The target is an HTH cro/C1-type domain-containing protein from Acetobacter: MTPDDIKTARQKAGLTQQESADMMRVHLRTWQKWEYGKREMSLGLLEMFLILSREPNVSNDHAADLERETE

The starting design is an 86-residue minibinder: SSEKKLIKSFFKILSAYFKGDKKKYDKFFEKAKKKLSKSDFKIIEKLQKFLLNVDPDFLEPLAKTFKVLIKSGNSKALLKIIKVLA

Co-folded model of the target and the binder:
Amino acid sequence: MTPDDIKTARQKAGLTQQESADMMRVHLRTWQKWEYGKREMSLGLLEMFLILSREPNVSNDHAADLERETE
Amino acid sequence: SSEKKLIKSFFKILSAYFKGDKKKYDKFFEKAKKKLSKSDFKIIEKLQKFLLNVDPDFLEPLAKTFKVLIKSGNSKALLKIIKVLA
Repeated sequence: MTPDDIKTARQKAGLTQQESADMMRVHLRTWQKWEYGKREMSLGLLEMFLILSREPNVSNDHAADLERETE
Repeated sequence: SSEKKLIKSFFKILSAYFKGDKKKYDKFFEKAKKKLSKSDFKIIEKLQKFLLNVDPDFLEPLAKTFKVLIKSGNSKALLKIIKVLA
């Protein structure tokens, strides 16, 4: 994905670079490397960002352990 | 539905890979092969290719994101993410 595609997606979501990094659970510098073209961001990762941006309250860190049940 | 099976299989394989647990990774991959439809297992095969090529720095963030979405019960967002990553 191009840096402009990444910036456009973030701006449409109404998020700062820090908020976007927090939502993806990466360091701010990782997000900036994507947005400034210093690291490649795949289409899949950008689509994941867009999906997360439309979901409320995804910053919550406590999650259920799915390994409790094998079936 | 089969959607729940796909989500569970995806997360188990992802978690094992992130933790470096090769035995659990292989076990869960083989279980997915037996449990899932052919079309759903193709998604799991694409996940394997994705994991071989993904930036290792993203593995833990991805696993944690999946944990949060599973806890919230948001199966539709999870399925969309699985499909775009594969």

The site centers on a nonpolar patch formed by target M48, I51 and L52, which binder helices 4 and 5 cover. Around it, target R39 forms salt bridges with binder D55 and D57, and target E55 hydrogen-bonds to binder N74. All structures and outcomes here are computed predictions, not laboratory measurements. Each candidate is made from, and compared with, the best design so far, called the template.

## Candidate 1

The substitutions are K to I at position 8, Y to F at 25 and V to A at 54. Only K8 reaches the target, grazing its L66. The set is computed to be strongly unfavorable. No reliable binding pose emerges, so the cause is unresolved.

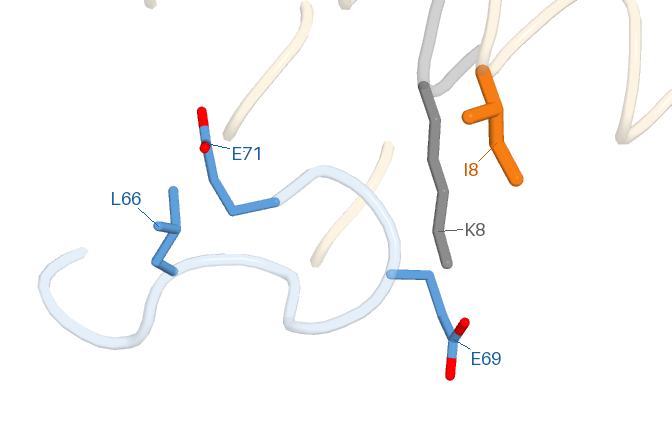
Position 8, K to I, with the old side chain gray, the new one orange, and target L66, E69 and E71 blue. Only one of the repeated predictions is pictured each time, with dashes for its possible hydrogen bonds; only those that persist from model to model count as bonds in the text.

## Candidate 2

P to D at position 61 accompanies K to M at 80. In helix 4, P61 rests against target R25 and V26; in helix 5, K80 meets target I51. The pair is computed to be highly unfavorable. The binder cannot be placed with confidence, and either substitution could be responsible.

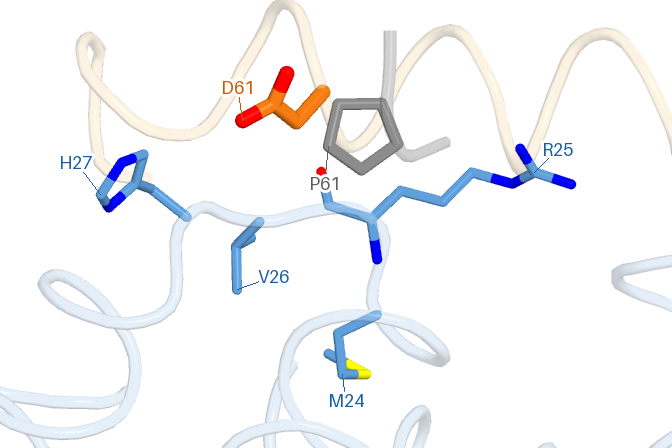
Position 61, P to D, with target M24, R25, V26 and H27.

## Candidate 3

Two serines without steady target contacts change: S to K at position 72 and S to V at 75. The result is computed to be favorable and becomes the template. In a shifted pose, K72 hydrogen-bonds to the backbone of target N57 and lies against target D61, while binder L85 gains target L45. V75 makes no lasting contact, so lysine's longer reach is a plausible but unisolated explanation.

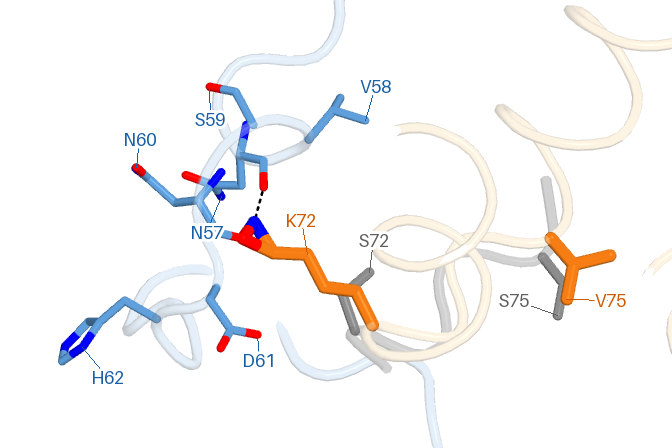
Positions 72, S to K, and 75, S to V, with target N57 through H62 and the old binder overlaid on the new pose.

## Candidate 4

F to L at position 58 replaces a helix 4 ring that touches target M24, V26, W34 and L45. This substitution is computed to be favorable and is carried forward. L58 contacts only target W34, suggesting that a smaller nonpolar side chain fits more comfortably despite touching less.

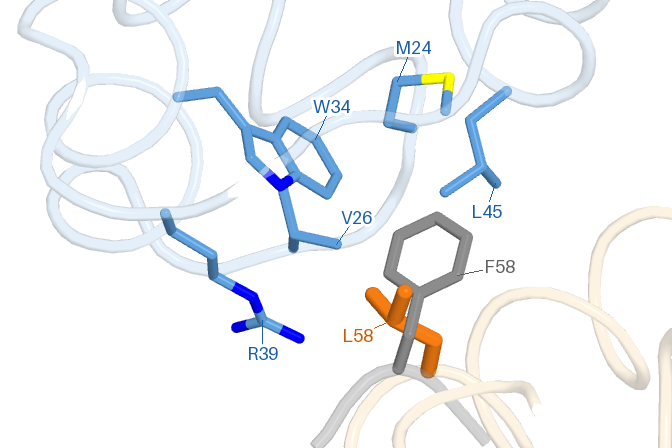
Position 58, F to L, with target M24, V26, W34 and L45.

## Candidate 5

This candidate combines K to N at position 72 with V to Y at 84. In the template, K72 forms a salt bridge with target D61, and V84 sits against target E47 and I51. The combination is computed to be markedly unfavorable, with no dependable pose. Lost charge or crowding by tyrosine could explain it.

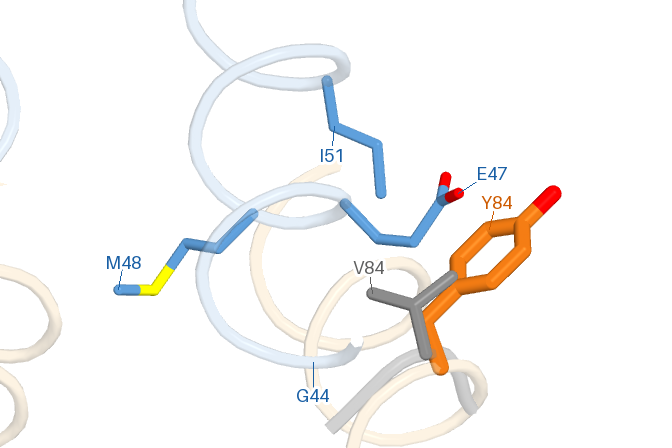
Position 84, V to Y, with target G44, E47, M48 and I51.

## Candidate 6

P to I at position 61 alters the residue lying against target R25 and V26. Alone, it is computed to be strongly unfavorable, and the pose becomes uncertain. Because isoleucine is also nonpolar, proline's compact ring or backbone constraint probably matters here.

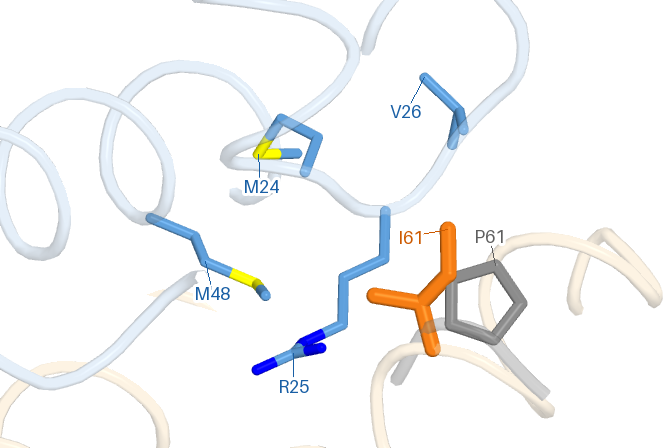
Position 61, P to I, overlaid on the earlier pose, with target M24, R25, V26 and M48.

## Candidate 7

D to E at position 55 is paired with L to R at 85. Loop residue D55 forms a salt bridge with target R39, while L85 covers target G44, L45 and M48. Together they are computed to be very unfavorable. No credible pose results, perhaps because arginine brings charge onto a nonpolar surface or the longer acid misaligns the bridge.

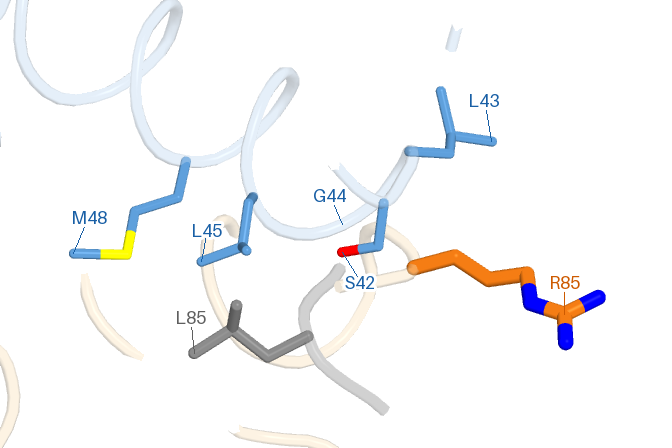
Position 85, L to R, overlaid on the earlier pose, with target G44, L45 and M48.

## Candidate 8

The substitutions are K to H at position 19, K to F at 64 and A to I at 77. K19 has no steady partner, K64 touches target R25 and L66, and A77 touches target E55. The candidate is computed to be unfavorable. H19 stays unengaged, F64 meets target R25 and A63, and I77 retains the E55 contact. Binder N74 loses its hydrogen bond to that glutamate, which may contribute.

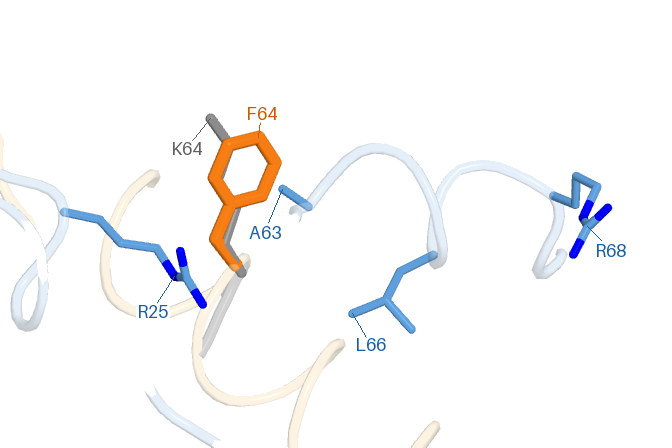
Position 64, K to F, with target R25, A63, L66 and R68.

## Candidate 9

K to R at position 4 changes a helix 1 residue with no stable target contact. The effect is computed to be essentially neutral, and the template stands. Arginine keeps the charge and likewise finds no partner.

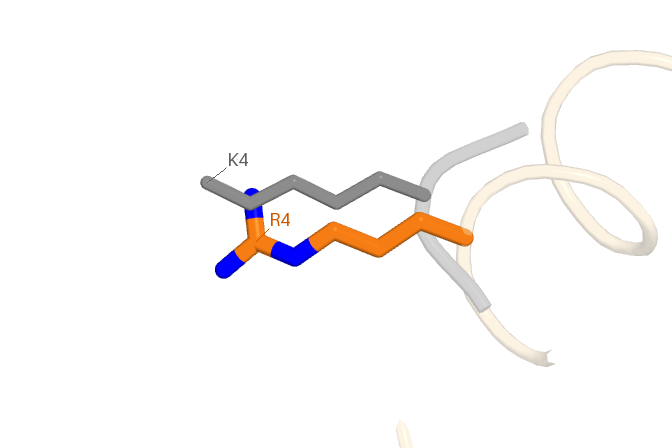
Position 4, K to R, with no target residue near enough to draw.

## Candidate 10

Three helix 1 residues lacking steady target contacts change: K to R at position 4, K to V at 8 and F to Y at 11. Computed to be strongly favorable, this candidate becomes the template.

The pose shifts, bringing R4 onto target L66, V8 onto target E69 and T70, and Y11 and K12 onto target T70. Binder I70 gains target L66 and E67, while binder L69, K72 and L85 lose target V58, D61 and L45, respectively. Broader packing along the target's last helix probably outweighs these losses. Arginine alone made little difference, but the individual contributions remain unseparated.

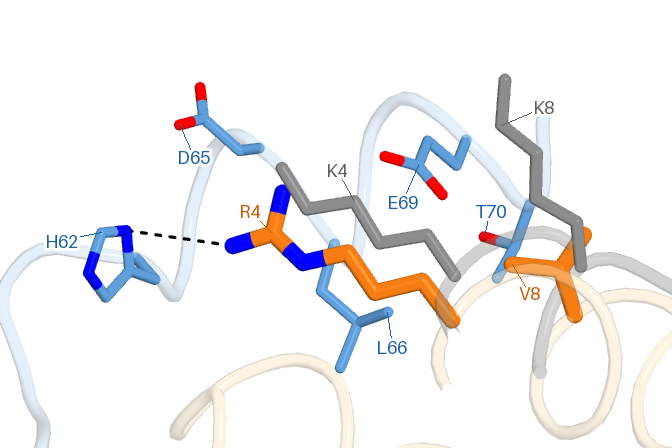
Positions 4, K to R, and 8, K to V, with target L66, E69 and T70 and the old binder overlaid on the new pose.

## Candidate 11

In helix 5, K to R at position 76 replaces a residue with no persistent target contact. The exchange is computed to be about neutral and is not retained. R76 also stays unengaged, which likely explains the result.

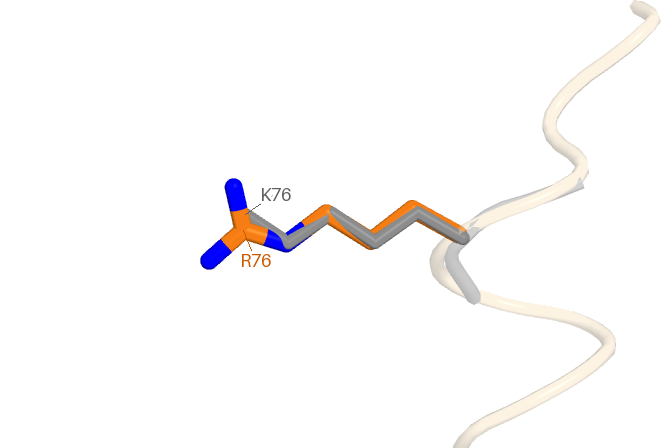
Position 76, K to R, with no target residue within drawing range.

## Candidate 12

P to I at position 61 is applied to the current template, where proline still contacts target R25 and V26. It is again computed to be highly unfavorable. No trustworthy pose forms, suggesting that the helix 1 contacts cannot compensate for losing proline.

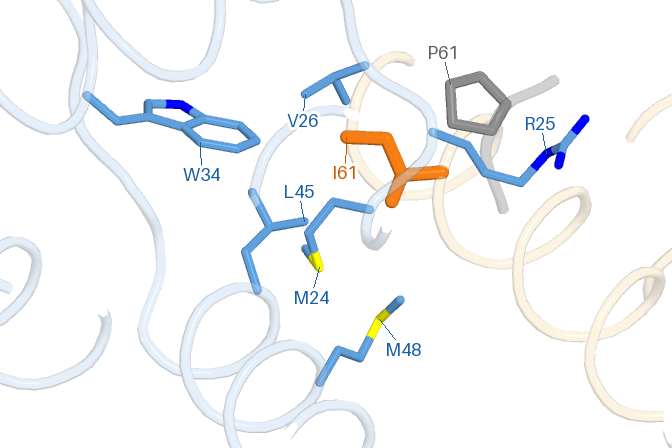
Position 61, P to I, with target M24, R25, V26 and W34.

## Candidate 13

Here P to I at position 61 joins K to R at 76. P61 adjoins target R25 and V26, whereas K76 has no regular partner. The pair is computed to be strongly unfavorable and leaves the pose undetermined. The separate tests of both substitutions point to the loss of proline.

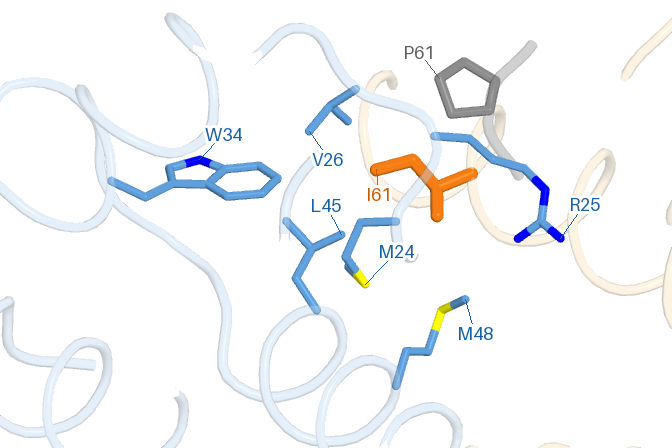
Position 61, P to I, with target R25, V26, L45 and M48.

## Candidate 14

L to F at position 58 restores the starting residue where leucine touches target W34. The reversal is computed to be sharply unfavorable. F58 reaches target M24, V26, L45 and M48, while binder L85 loses target M48. The larger ring may disturb neighboring packing, consistent with candidate 4.

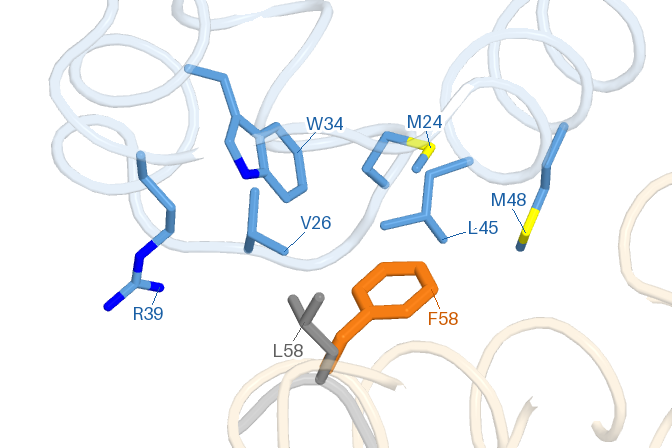
Position 58, L to F, with target M24, V26, W34, L45 and M48.

## Candidate 15

T to V at position 65 comes with K to R at 76. T65 sits on target M48 and L52, and K76 lacks a steady contact. The outcome is computed to be very unfavorable.

V65 touches target M24, R25 and L52, R76 forms a salt bridge with target E55, and binder K64 and L69 gain target R25 and L52, respectively. However, binder K71 leaves target E67, and hydrogen bonds from binder K72 and G73 to target N57 and N60 disappear. Since R76 alone is about neutral, exchanging threonine's hydroxyl for a methyl is the likelier cause, though the substitutions may interact.

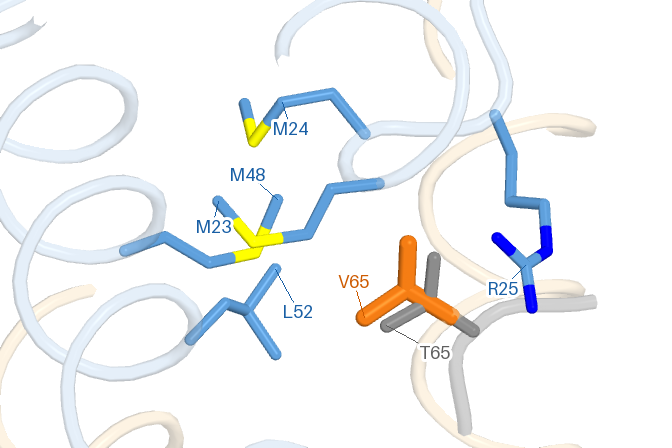
Position 65, T to V, with target M24, R25, M48 and L52.

## Candidate 16

Helix 4 receives P to Q at position 56, K to A at 64 and T to V at 65. P56 has no stable partner, K64 brushes target R25, and T65 contacts target M48 and L52. This set is computed to be strongly unfavorable, without a reliable pose. V65 is shared with candidate 15, but its role is not isolated.

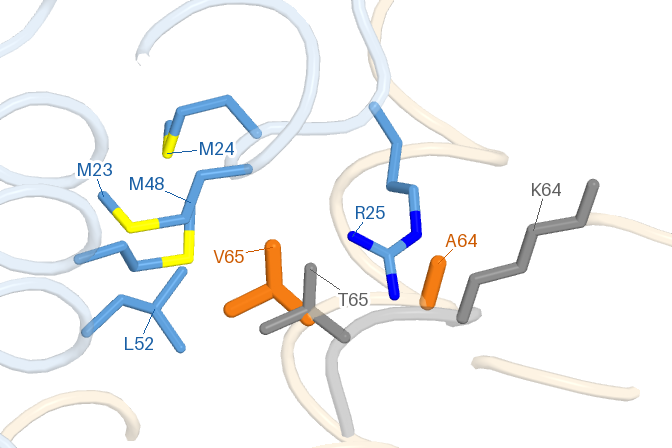
Positions 65, T to V, and 64, K to A, with target M24, R25, M48 and L52.

## Final design and target preferences

Candidate 10 is the best design overall: SSERKLIVSFYKILSAYFKGDKKKYDKFFEKAKKKLSKSDFKIIEKLQKFLLNVDPDLLEPLAKTFKVLIKKGNVKALLKIIKVLA

It carries R4, V8, Y11, L58, K72 and V75. Its interface is confidently predicted, and it is computed to be far more favorable than the start.

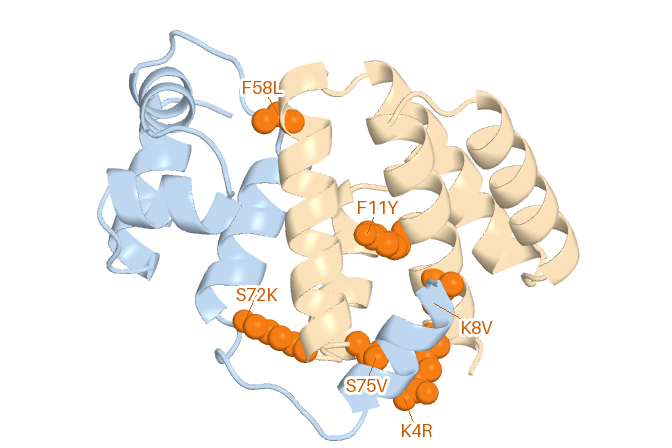
The final complex, with the target pale blue, the binder pale orange and side chains differing from the start as orange spheres.

The predictions favor a largely nonpolar center, with binder L62, T65, I81, V84 and L85 covering the patch around target M48, I51 and L52. Beside it, they prefer proline at 61 against target R25 and V26, and leucine at 58 against target W34. The favored rim is polar: binder D55 and D57 pair with target R39, while K72, the G73 backbone and N74 hydrogen-bond to target N57, N60 and E55. Binder R4, V8 and Y11, favored as a group, extend packing along target L66 through T70.

The predictions argue most clearly against isoleucine at binder position 61 and phenylalanine at 58, and probably against valine at 65. Asparagine at 72, tyrosine at 84 and arginine at 85 also warrant caution, although each appears only alongside another substitution.